Substitutions in an antibody Fv directed at cofilin

The site on cofilin, an actin-binding protein, poses a problem of charge. It is crowded with carboxylates, which are costly to bury without polar partners, yet it also includes two lysines and a small hydrophobic patch. All structures and effects described here come from computation, not experiment.

Target sequence: MSRSGVAVADESMKAFNDLKLGKKYKFVLYGLNDSKTEIIVKETSDAQDYDAFLEKLPEDDCLYAVYDFEYEIGGNEGKRSKIIFYTWSPDTAPVRAKMVYASSKDALRRALNGVSTDIQGTDFSEVAYESVLDRVSKGAGSH

Starting Fv: VH: QVQLQQSGPELVRPGVSVKISCKGSGYDLITSLIHWVKQSHAESLEWIGVIFPLLGKINYNQKFKDKATMTVDISSSTAYLELARLTSEDSAIYYCARTKLFAGSFAYWGQGTLVTVSS VL: DIVMTQTPKFLLVSAGDKVTITCKASQSILVTLTWYQQKPGQSPKLLIYYASSRYTGVPDRFTGSGYGTDFTFTISTVQAEDLAVYFCQQGSDKPYTFGGGTKVEIK

In silico complex, binder last:
Amino acid sequence: MSRSGVAVADESMKAFNDLKLGKKYKFVLYGLNDSKTEIIVKETSDAQDYDAFLEKLPEDDCLYAVYDFEYEIGGNEGKRSKIIFYTWSPDTAPVRAKMVYASSKDALRRALNGVSTDIQGTDFSEVAYESVLDRVSKGAGSH
Amino acid sequence: QVQLQQSGPELVRPGVSVKISCKGSGYDLITSLIHWVKQSHAESLEWIGVIFPLLGKINYNQKFKDKATMTVDISSSTAYLELARLTSEDSAIYYCARTKLFAGSFAYWGQGTLVTVSS
Amino acid sequence: DIVMTQTPKFLLVSAGDKVTITCKASQSILVTLTWYQQKPGQSPKLLIYYASSRYTGVPDRFTGSGYGTDFTFTISTVQAEDLAVYFCQQGSDKPYTFGGGTKVEIK
Repeated sequence: MSRSGVAVADESMKAFNDLKLGKKYKFVLYGLNDSKTEIIVKETSDAQDYDAFLEKLPEDDCLYAVYDFEYEIGGNEGKRSKIIFYTWSPDTAPVRAKMVYASSKDALRRALNGVSTDIQGTDFSEVAYESVLDRVSKGAGSH
Repeated sequence: QVQLQQSGPELVRPGVSVKISCKGSGYDLITSLIHWVKQSHAESLEWIGVIFPLLGKINYNQKFKDKATMTVDISSSTAYLELARLTSEDSAIYYCARTKLFAGSFAYWGQGTLVTVSS
Repeated sequence: DIVMTQTPKFLLVSAGDKVTITCKASQSILVTLTWYQQKPGQSPKLLIYYASSRYTGVPDRFTGSGYGTDFTFTISTVQAEDLAVYFCQQGSDKPYTFGGGTKVEIK
């Protein structure tokens, strides 16, 4: 149960499972519906380029996202992937939006099984490919 | 307060090029997606492309890739649209626009630049 | 390219009437649908984003709804100042594309 009382729409859970289990999407964007009562799917994409994801982040509003982040460790050691959860809350977003999204985060995050890394983004530098790569490749002592 | 100020109207002959400017204030051009849109008549809007200076990314609508060139000058906070080898089909109002809420939704528009191609 | 089919092309209405404009996308765009108003001699103005969310300062008489391929824009009680051309636009896939517009005139 979230502090805001916001529910997670069934389609939001389906989209996550399509990303995690079905490999149907590379990323999913989530937001609140108009009445602020449910977290719904805003967009899905199978675009493989991480920069395509960054282009979708609004400058003046909040959202949540999940990304199936693939990366390589140590040359020929093969590819790894981690599911990353983003809270996008830029400084230029309305204060009320920032408050509602912060208080609604736990409702969505707790429902998403298999997320390995949480990222809070307030500007593009915090969510840039190199920053995320550094987090997923070094943060838990991983190799 | 975001404002997009475009250069003034252009009256040009066929075959020449024109370069339209879009100067912004109240936002950081480096981290903005700047879009260009053509309006040929009251009910015809066409997306030309987008430039994202932070990532060095430029995407053109395929229809315009041989016509339009988008560039930016960070030091002056100005985006540019150059239109090459103009014909009468290029006569239109050209807008710069910025997203606010997601990449495909244009919350801020310049005032438009009328380009008239005449003999 | 995603084709946006907007109907009707023209409406002549009286002040106080309800205006309904529809937009159909040639493939699903979920909720990535924007509605603009363009008054004579002005730039387009964003009214509705994400199919149903009103932009800041937009009066309550303007509403949007829809999901997937079928979208509706409504002016519940049209006013003289609403004389404009209205456009839908999809933001799901590049190139972004616009509907053909609906000219609304008030008699």

Numbering is sequential along each chain. Binder residues are labeled VH or VL, and all others belong to cofilin. Each round modifies the best design so far, initially the starting Fv.

Round 1. VH T99S and VL Y49E/S53A are introduced together. VH Thr99 grazes Glu59, VL Ser53 hydrogen-bonds to Asp34, and VL Tyr49, in the framework, has no consistent contact. In simulations of the complex, the variant is predicted to bind far less favorably than the starting Fv. No reliable pose emerges. Removing a hydrogen-bonding hydroxyl and adding negative charge near an acidic surface may both contribute.

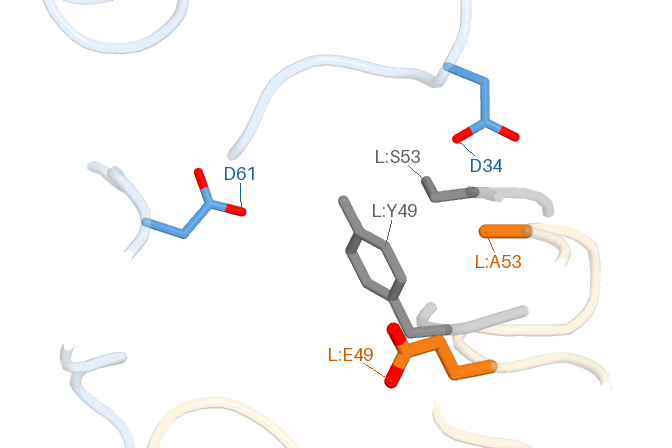
VL S53A and Y49E with cofilin Asp34 and Asp61, showing old side chains in gray, new ones in orange and target residues in blue. These views use one predicted model apiece and draw its polar contacts as dashes; some don't hold up in repeat predictions, and the text doesn't count them.

Round 2. VL Y55F removes a hydroxyl from a CDR-L2 residue that makes no regular contact with cofilin. The prediction is a far better binder, which becomes the best design so far. VL Phe55 also stays off the target, but Glu43 gains a hydrogen bond from VL Tyr50 and a contact with VH Phe102. The effect appears indirect, perhaps through repositioning of neighboring loops.

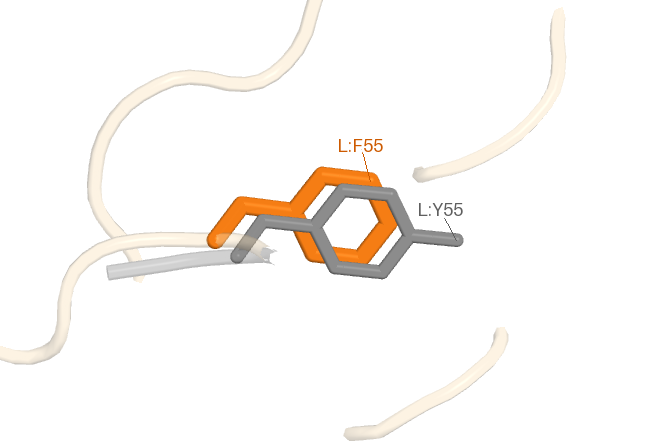
VL Y55F, with no target residue near enough to draw.

Round 3. VH F52P/L101I is combined with VL K94N. VH Phe52 lies against Glu55 and Phe124, VH Leu101 meets Asp61, and VL Lys94 forms a salt bridge with Glu55. The predicted affinity trails that of the best design so far by a wide margin. VH Pro52 and VH Ile101 make only glancing contacts, and VL Asn94 makes no persistent one. Losing aromatic packing and a charge pair together is a plausible cause.

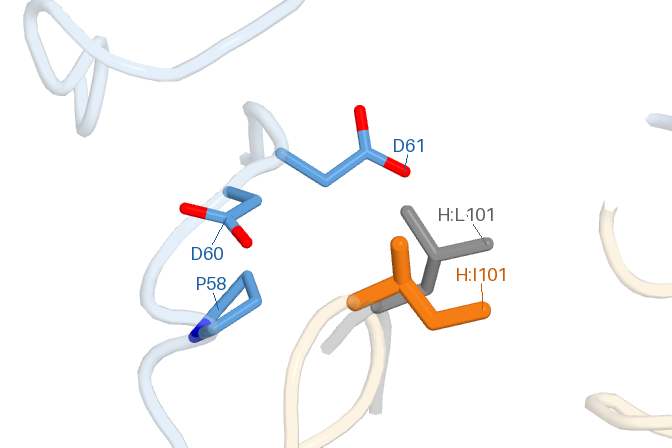
VH L101I with cofilin Pro58, Asp60 and Asp61.

Round 4. VH Y108R accompanies VL G91L/Y96N. The backbone of VL Gly91 hydrogen-bonds to Lys56, which VL Tyr96 brushes, while VH Tyr108 lightly touches Asp60. The variant is expected to bind far less favorably than the best design so far. Its placement is uncertain. Leucine may crowd the backbone's approach to Lys56, although either tyrosine could also matter.

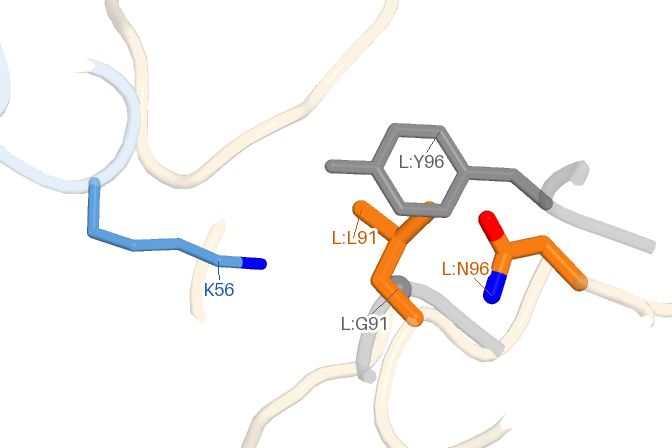
VL G91L and Y96N with cofilin Lys56.

Round 5. VH K100R/A103G is paired with VL D93S. VH Lys100 rests on Asp60 and makes main-chain hydrogen bonds with Glu59 and Asp60. VH Ala103 contacts Lys56, and VL Asp93 has no regular partner. The result is a worse predicted binder. VH Arg100 forms a salt bridge with Asp60, and the VH Gly103 backbone bonds to Glu43. These gains may not repay the loss of the main-chain pairing and the Lys56 contact.

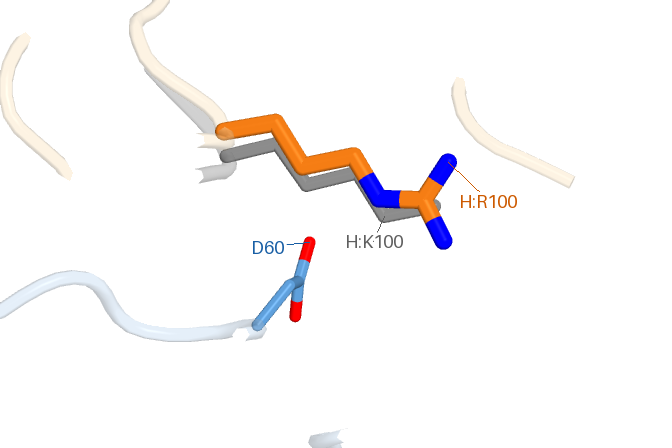
VH K100R with cofilin Asp60.

Round 6. VL Y49H alters the framework tyrosine, which has no lasting contact with cofilin. The computed affinity falls below that of the best design so far. VL His49 finds no partner either, while both Glu43 contacts gained in round 2 disappear, along with the main-chain bond from VH Lys100 to Glu59. The tyrosine probably supports the loops that do touch the target.

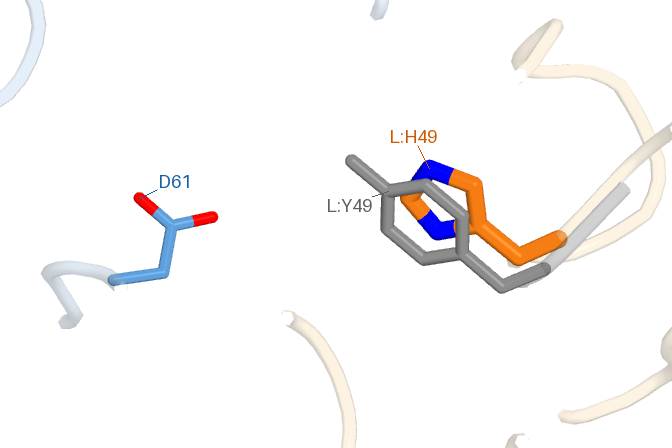
VL Y49H with cofilin Asp61.

Round 7. VH T31V is made with VL Y50Q/S52R. VH Thr31 sits against Phe124, VL Ser52 hydrogen-bonds to Asp34, and VL Tyr50 covers Lys42 and Glu43, bonding to the latter. Computed binding is far less favorable than for the best design so far. The pose shifts, VH Val31 and VL Gln50 keep only marginal contacts, and VL Arg52 does not engage Asp34. Opposite charge evidently does not guarantee a pairing.

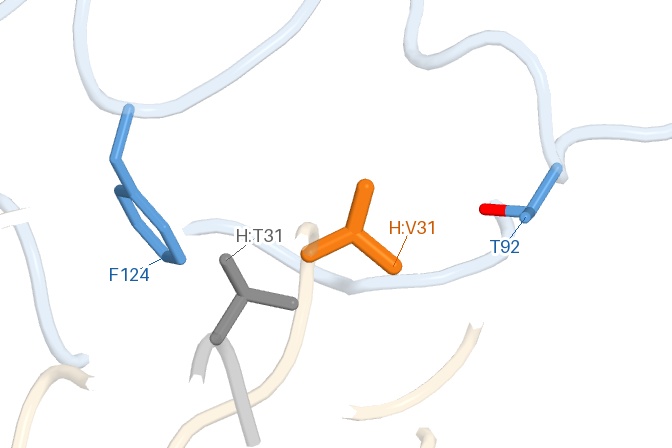
VH T31V with cofilin Thr92 and Phe124.

Round 8. VH F102L/Y108L is joined by VL T32H. VH Phe102 and VL Thr32 both lie against Glu43, and VH Tyr108 skims Asp60. The prediction is a much worse binder. No dependable pose is obtained, so the cause is unresolved, though reshaping two neighbors of Glu43 at once may spoil the fit.

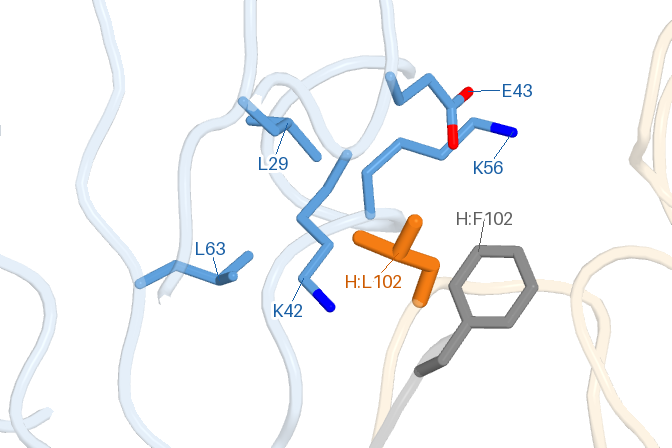
VH F102L with cofilin Leu29, Lys42, Glu43, Lys56 and Leu63.

Round 9. VH L33K replaces a CDR-H1 leucine that rests against Glu55. The predicted affinity greatly exceeds that of the best design so far, and the substitution is kept. VH Lys33 still lies along Glu55, but adds hydrogen bonds to the backbones of Glu55 and Leu57, plus a salt bridge and a backbone hydrogen bond with Glu59. Glu59 also exchanges its bonds to VH Ser32 and VH Arg98 for one to VH Thr99. Lysine likely suits this position because its methylenes preserve packing while its ammonium group satisfies oxygens that leucine cannot.

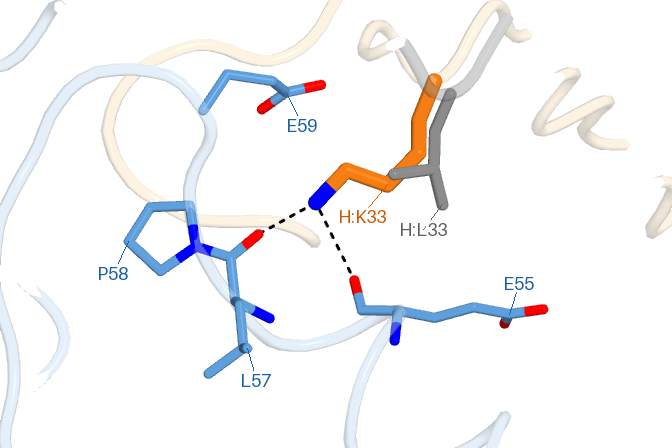
VH L33K with cofilin Glu55, Leu57, Pro58 and Glu59.

Round 10. VH I58T changes a CDR-H2 residue with no sustained target contact. The variant is predicted to bind less favorably than the best design so far. VH Thr58 remains off the target, and VH Lys57 gains a salt bridge with Asp51, so the contacts do not explain the decline.

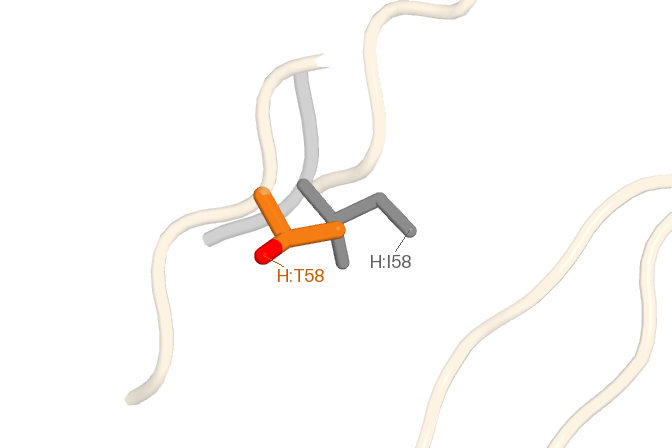
VH I58T, with no target residue within drawing range.

Round 11. VH T99S, now alone, removes a methyl group from the CDR-H3 residue that hydrogen-bonds to Glu59. A worse binder is predicted. VH Ser99 only grazes Glu59, and VH Lys33 loses its packing against that residue, although VH Arg98 regains its salt bridge. In this version of the loop, the methyl may help orient the hydroxyl.

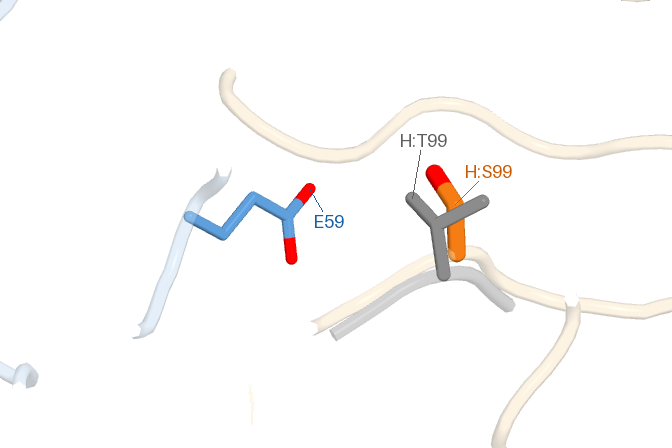
VH T99S with cofilin Glu59.

Round 12. VH F102T replaces a ring that by now only brushes Glu43 and Pro58. The computed affinity roughly equals that of the best design so far, and the substitution is not adopted. VH Thr102 lightly touches Pro58 and Glu59, suggesting that the ring contributes little at this stage.

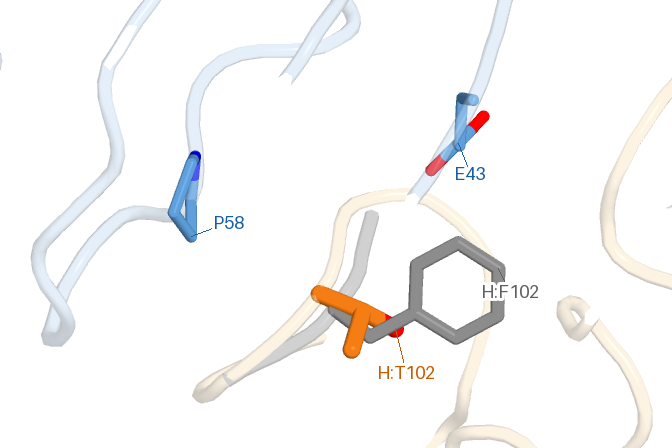
VH F102T with cofilin Glu43 and Pro58.

Round 13. VH T99A/A103Y is combined with VL Y50I. VH Thr99 bonds to Glu59, VH Ala103 abuts Lys56, and VL Tyr50 lies against Lys42 while bonding to Glu43. Modeled binding is far less favorable for this variant than for the best design so far. The variant cannot be positioned reliably. The loss of two hydrogen-bonding hydroxyls and the added bulk near Lys56 are all possible causes.

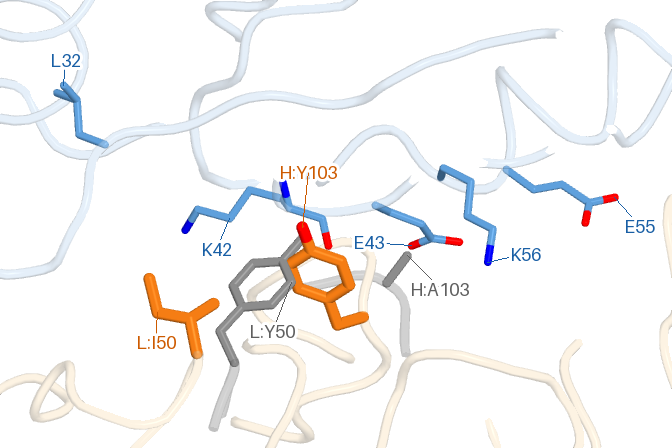
VH A103Y and VL Y50I with cofilin Leu32, Lys42, Glu43, Glu55 and Lys56.

Round 14. VH K57R/K100G/F102T alters CDR-H2 and CDR-H3. VH Lys57 forms a salt bridge with Asp49 and contacts Asp51 and Glu55. VH Lys100 has a salt bridge with Asp60 besides its main-chain bonds, and VH Phe102 remains peripheral. The prediction is a better binder, and all three substitutions are carried forward. VH Arg57 bridges both Asp49 and Glu55 while lying against Asp51 and Ala52, as a broad guanidinium group can. VH Gly100 gives up the salt bridge but keeps backbone bonds to Glu59 and Asp60, and VH Thr102 just reaches Pro58. Since VH F102T alone is neutral, the gain probably involves one or both of the others.

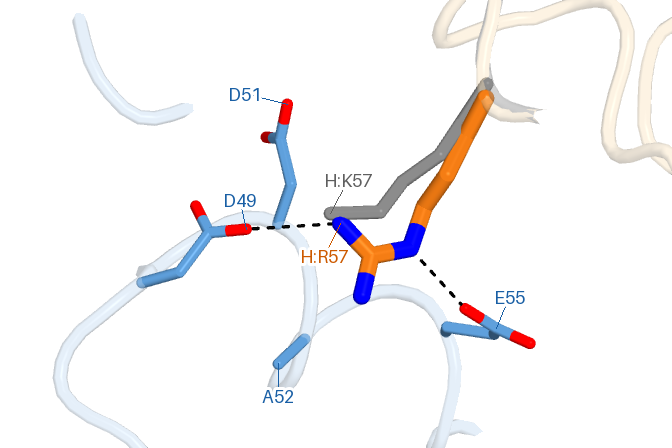
VH K57R with cofilin Asp49, Asp51, Ala52 and Glu55.

Round 15. VH F52W/G100R is made with VL Y50S. VH Phe52 contacts Glu55 and Phe124, VH Gly100 hydrogen-bonds to Glu59 and Asp60 through its backbone, and VL Tyr50 engages Lys42 and Glu43. The expected affinity falls far short of that of the best design so far. VH Trp52 additionally reaches Leu54 and VH Arg100 pairs with Asp60, but VL Ser50 scarcely meets Lys42, and VH Lys33 loses its salt bridge and backbone bond to Glu59. The losses apparently outweigh the gains, though no single substitution can be blamed.

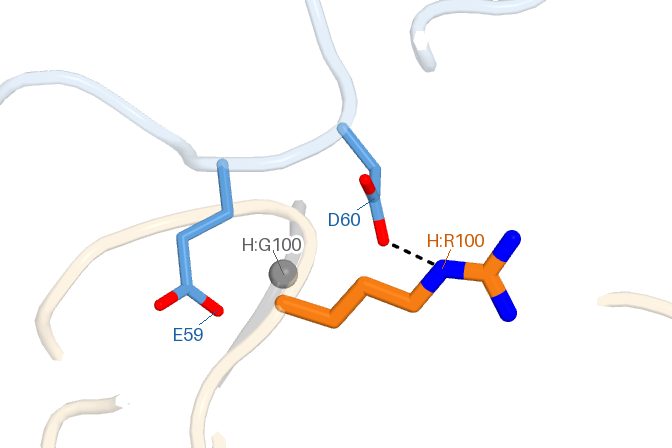
VH G100R with cofilin Glu59 and Asp60.

Round 16. VH T99S is applied to the updated loop, where VH Thr99 still hydrogen-bonds to Glu59. The variant is predicted to bind about as favorably as the best design so far, which is retained. Unlike in round 11, VH Ser99 keeps the bond, so the methyl's value seems to depend on the surrounding residues.

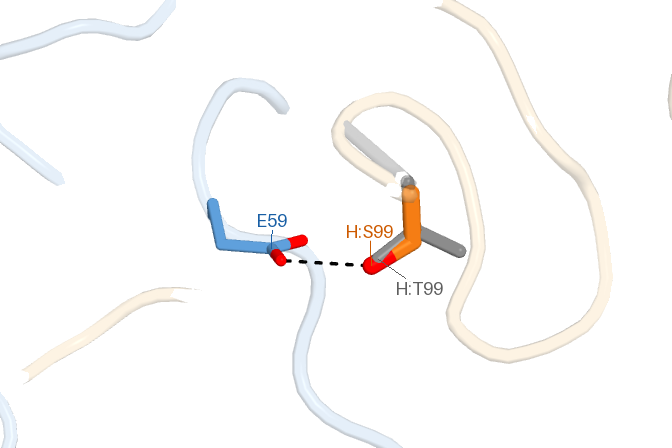
VH T99S with cofilin Glu59.

The best design overall is that of round 14, carrying VH L33K/K57R/K100G/F102T and VL Y55F. Its interface is modeled with confidence, and it is predicted to bind far better than the starting Fv.

Final Fv: VH: QVQLQQSGPELVRPGVSVKISCKGSGYDLITSKIHWVKQSHAESLEWIGVIFPLLGRINYNQKFKDKATMTVDISSSTAYLELARLTSEDSAIYYCARTGLTAGSFAYWGQGTLVTVSS VL: DIVMTQTPKFLLVSAGDKVTITCKASQSILVTLTWYQQKPGQSPKLLIYYASSRFTGVPDRFTGSGYGTDFTFTISTVQAEDLAVYFCQQGSDKPYTFGGGTKVEIK

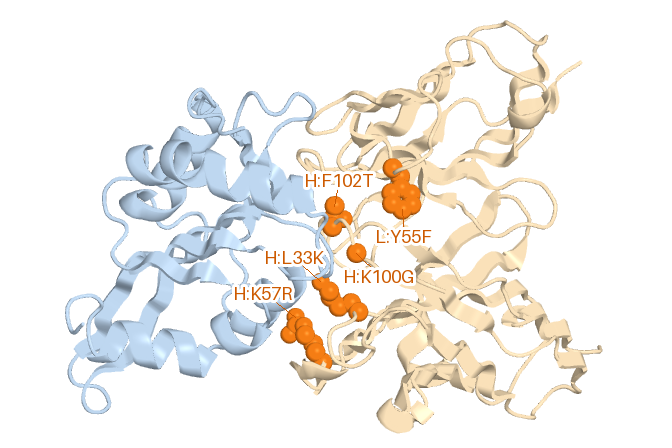
The final complex, with cofilin in pale blue, the Fv in pale orange and side chains that differ from the start as orange spheres.

The predictions favor long cationic side chains placed where they can meet several oxygens, most clearly VH Lys33 beside Glu55 and Glu59. VH Arg57 spans Asp49 and Glu55, while VH Arg98 and VL Lys94 pair with Asp60 and Glu55, respectively. Hydroxyls serve Glu59 (VH Thr99), Glu43 (VL Tyr50) and Asp34 (VL Ser52 and VL Ser53). Nonpolar VH Phe52, VH Leu54 and VH Leu55 cover the patch formed by Phe124 and Leu54. Small residues suffice where the backbone does the bonding, as at VH Gly100 and VL Gly91. Away from direct contact, the models prefer VL Phe55, VL Tyr49 and VH Ile58.

The predictions discourage replacing VL Tyr50 or VH Phe52, enlarging VL Gly91 or VH Ala103, and placing arginine at VH 100, although each is tested only alongside other substitutions. Positive charge appears useful when it fits the existing hydrogen-bond network, and an extra salt bridge alone does not ensure better predicted binding.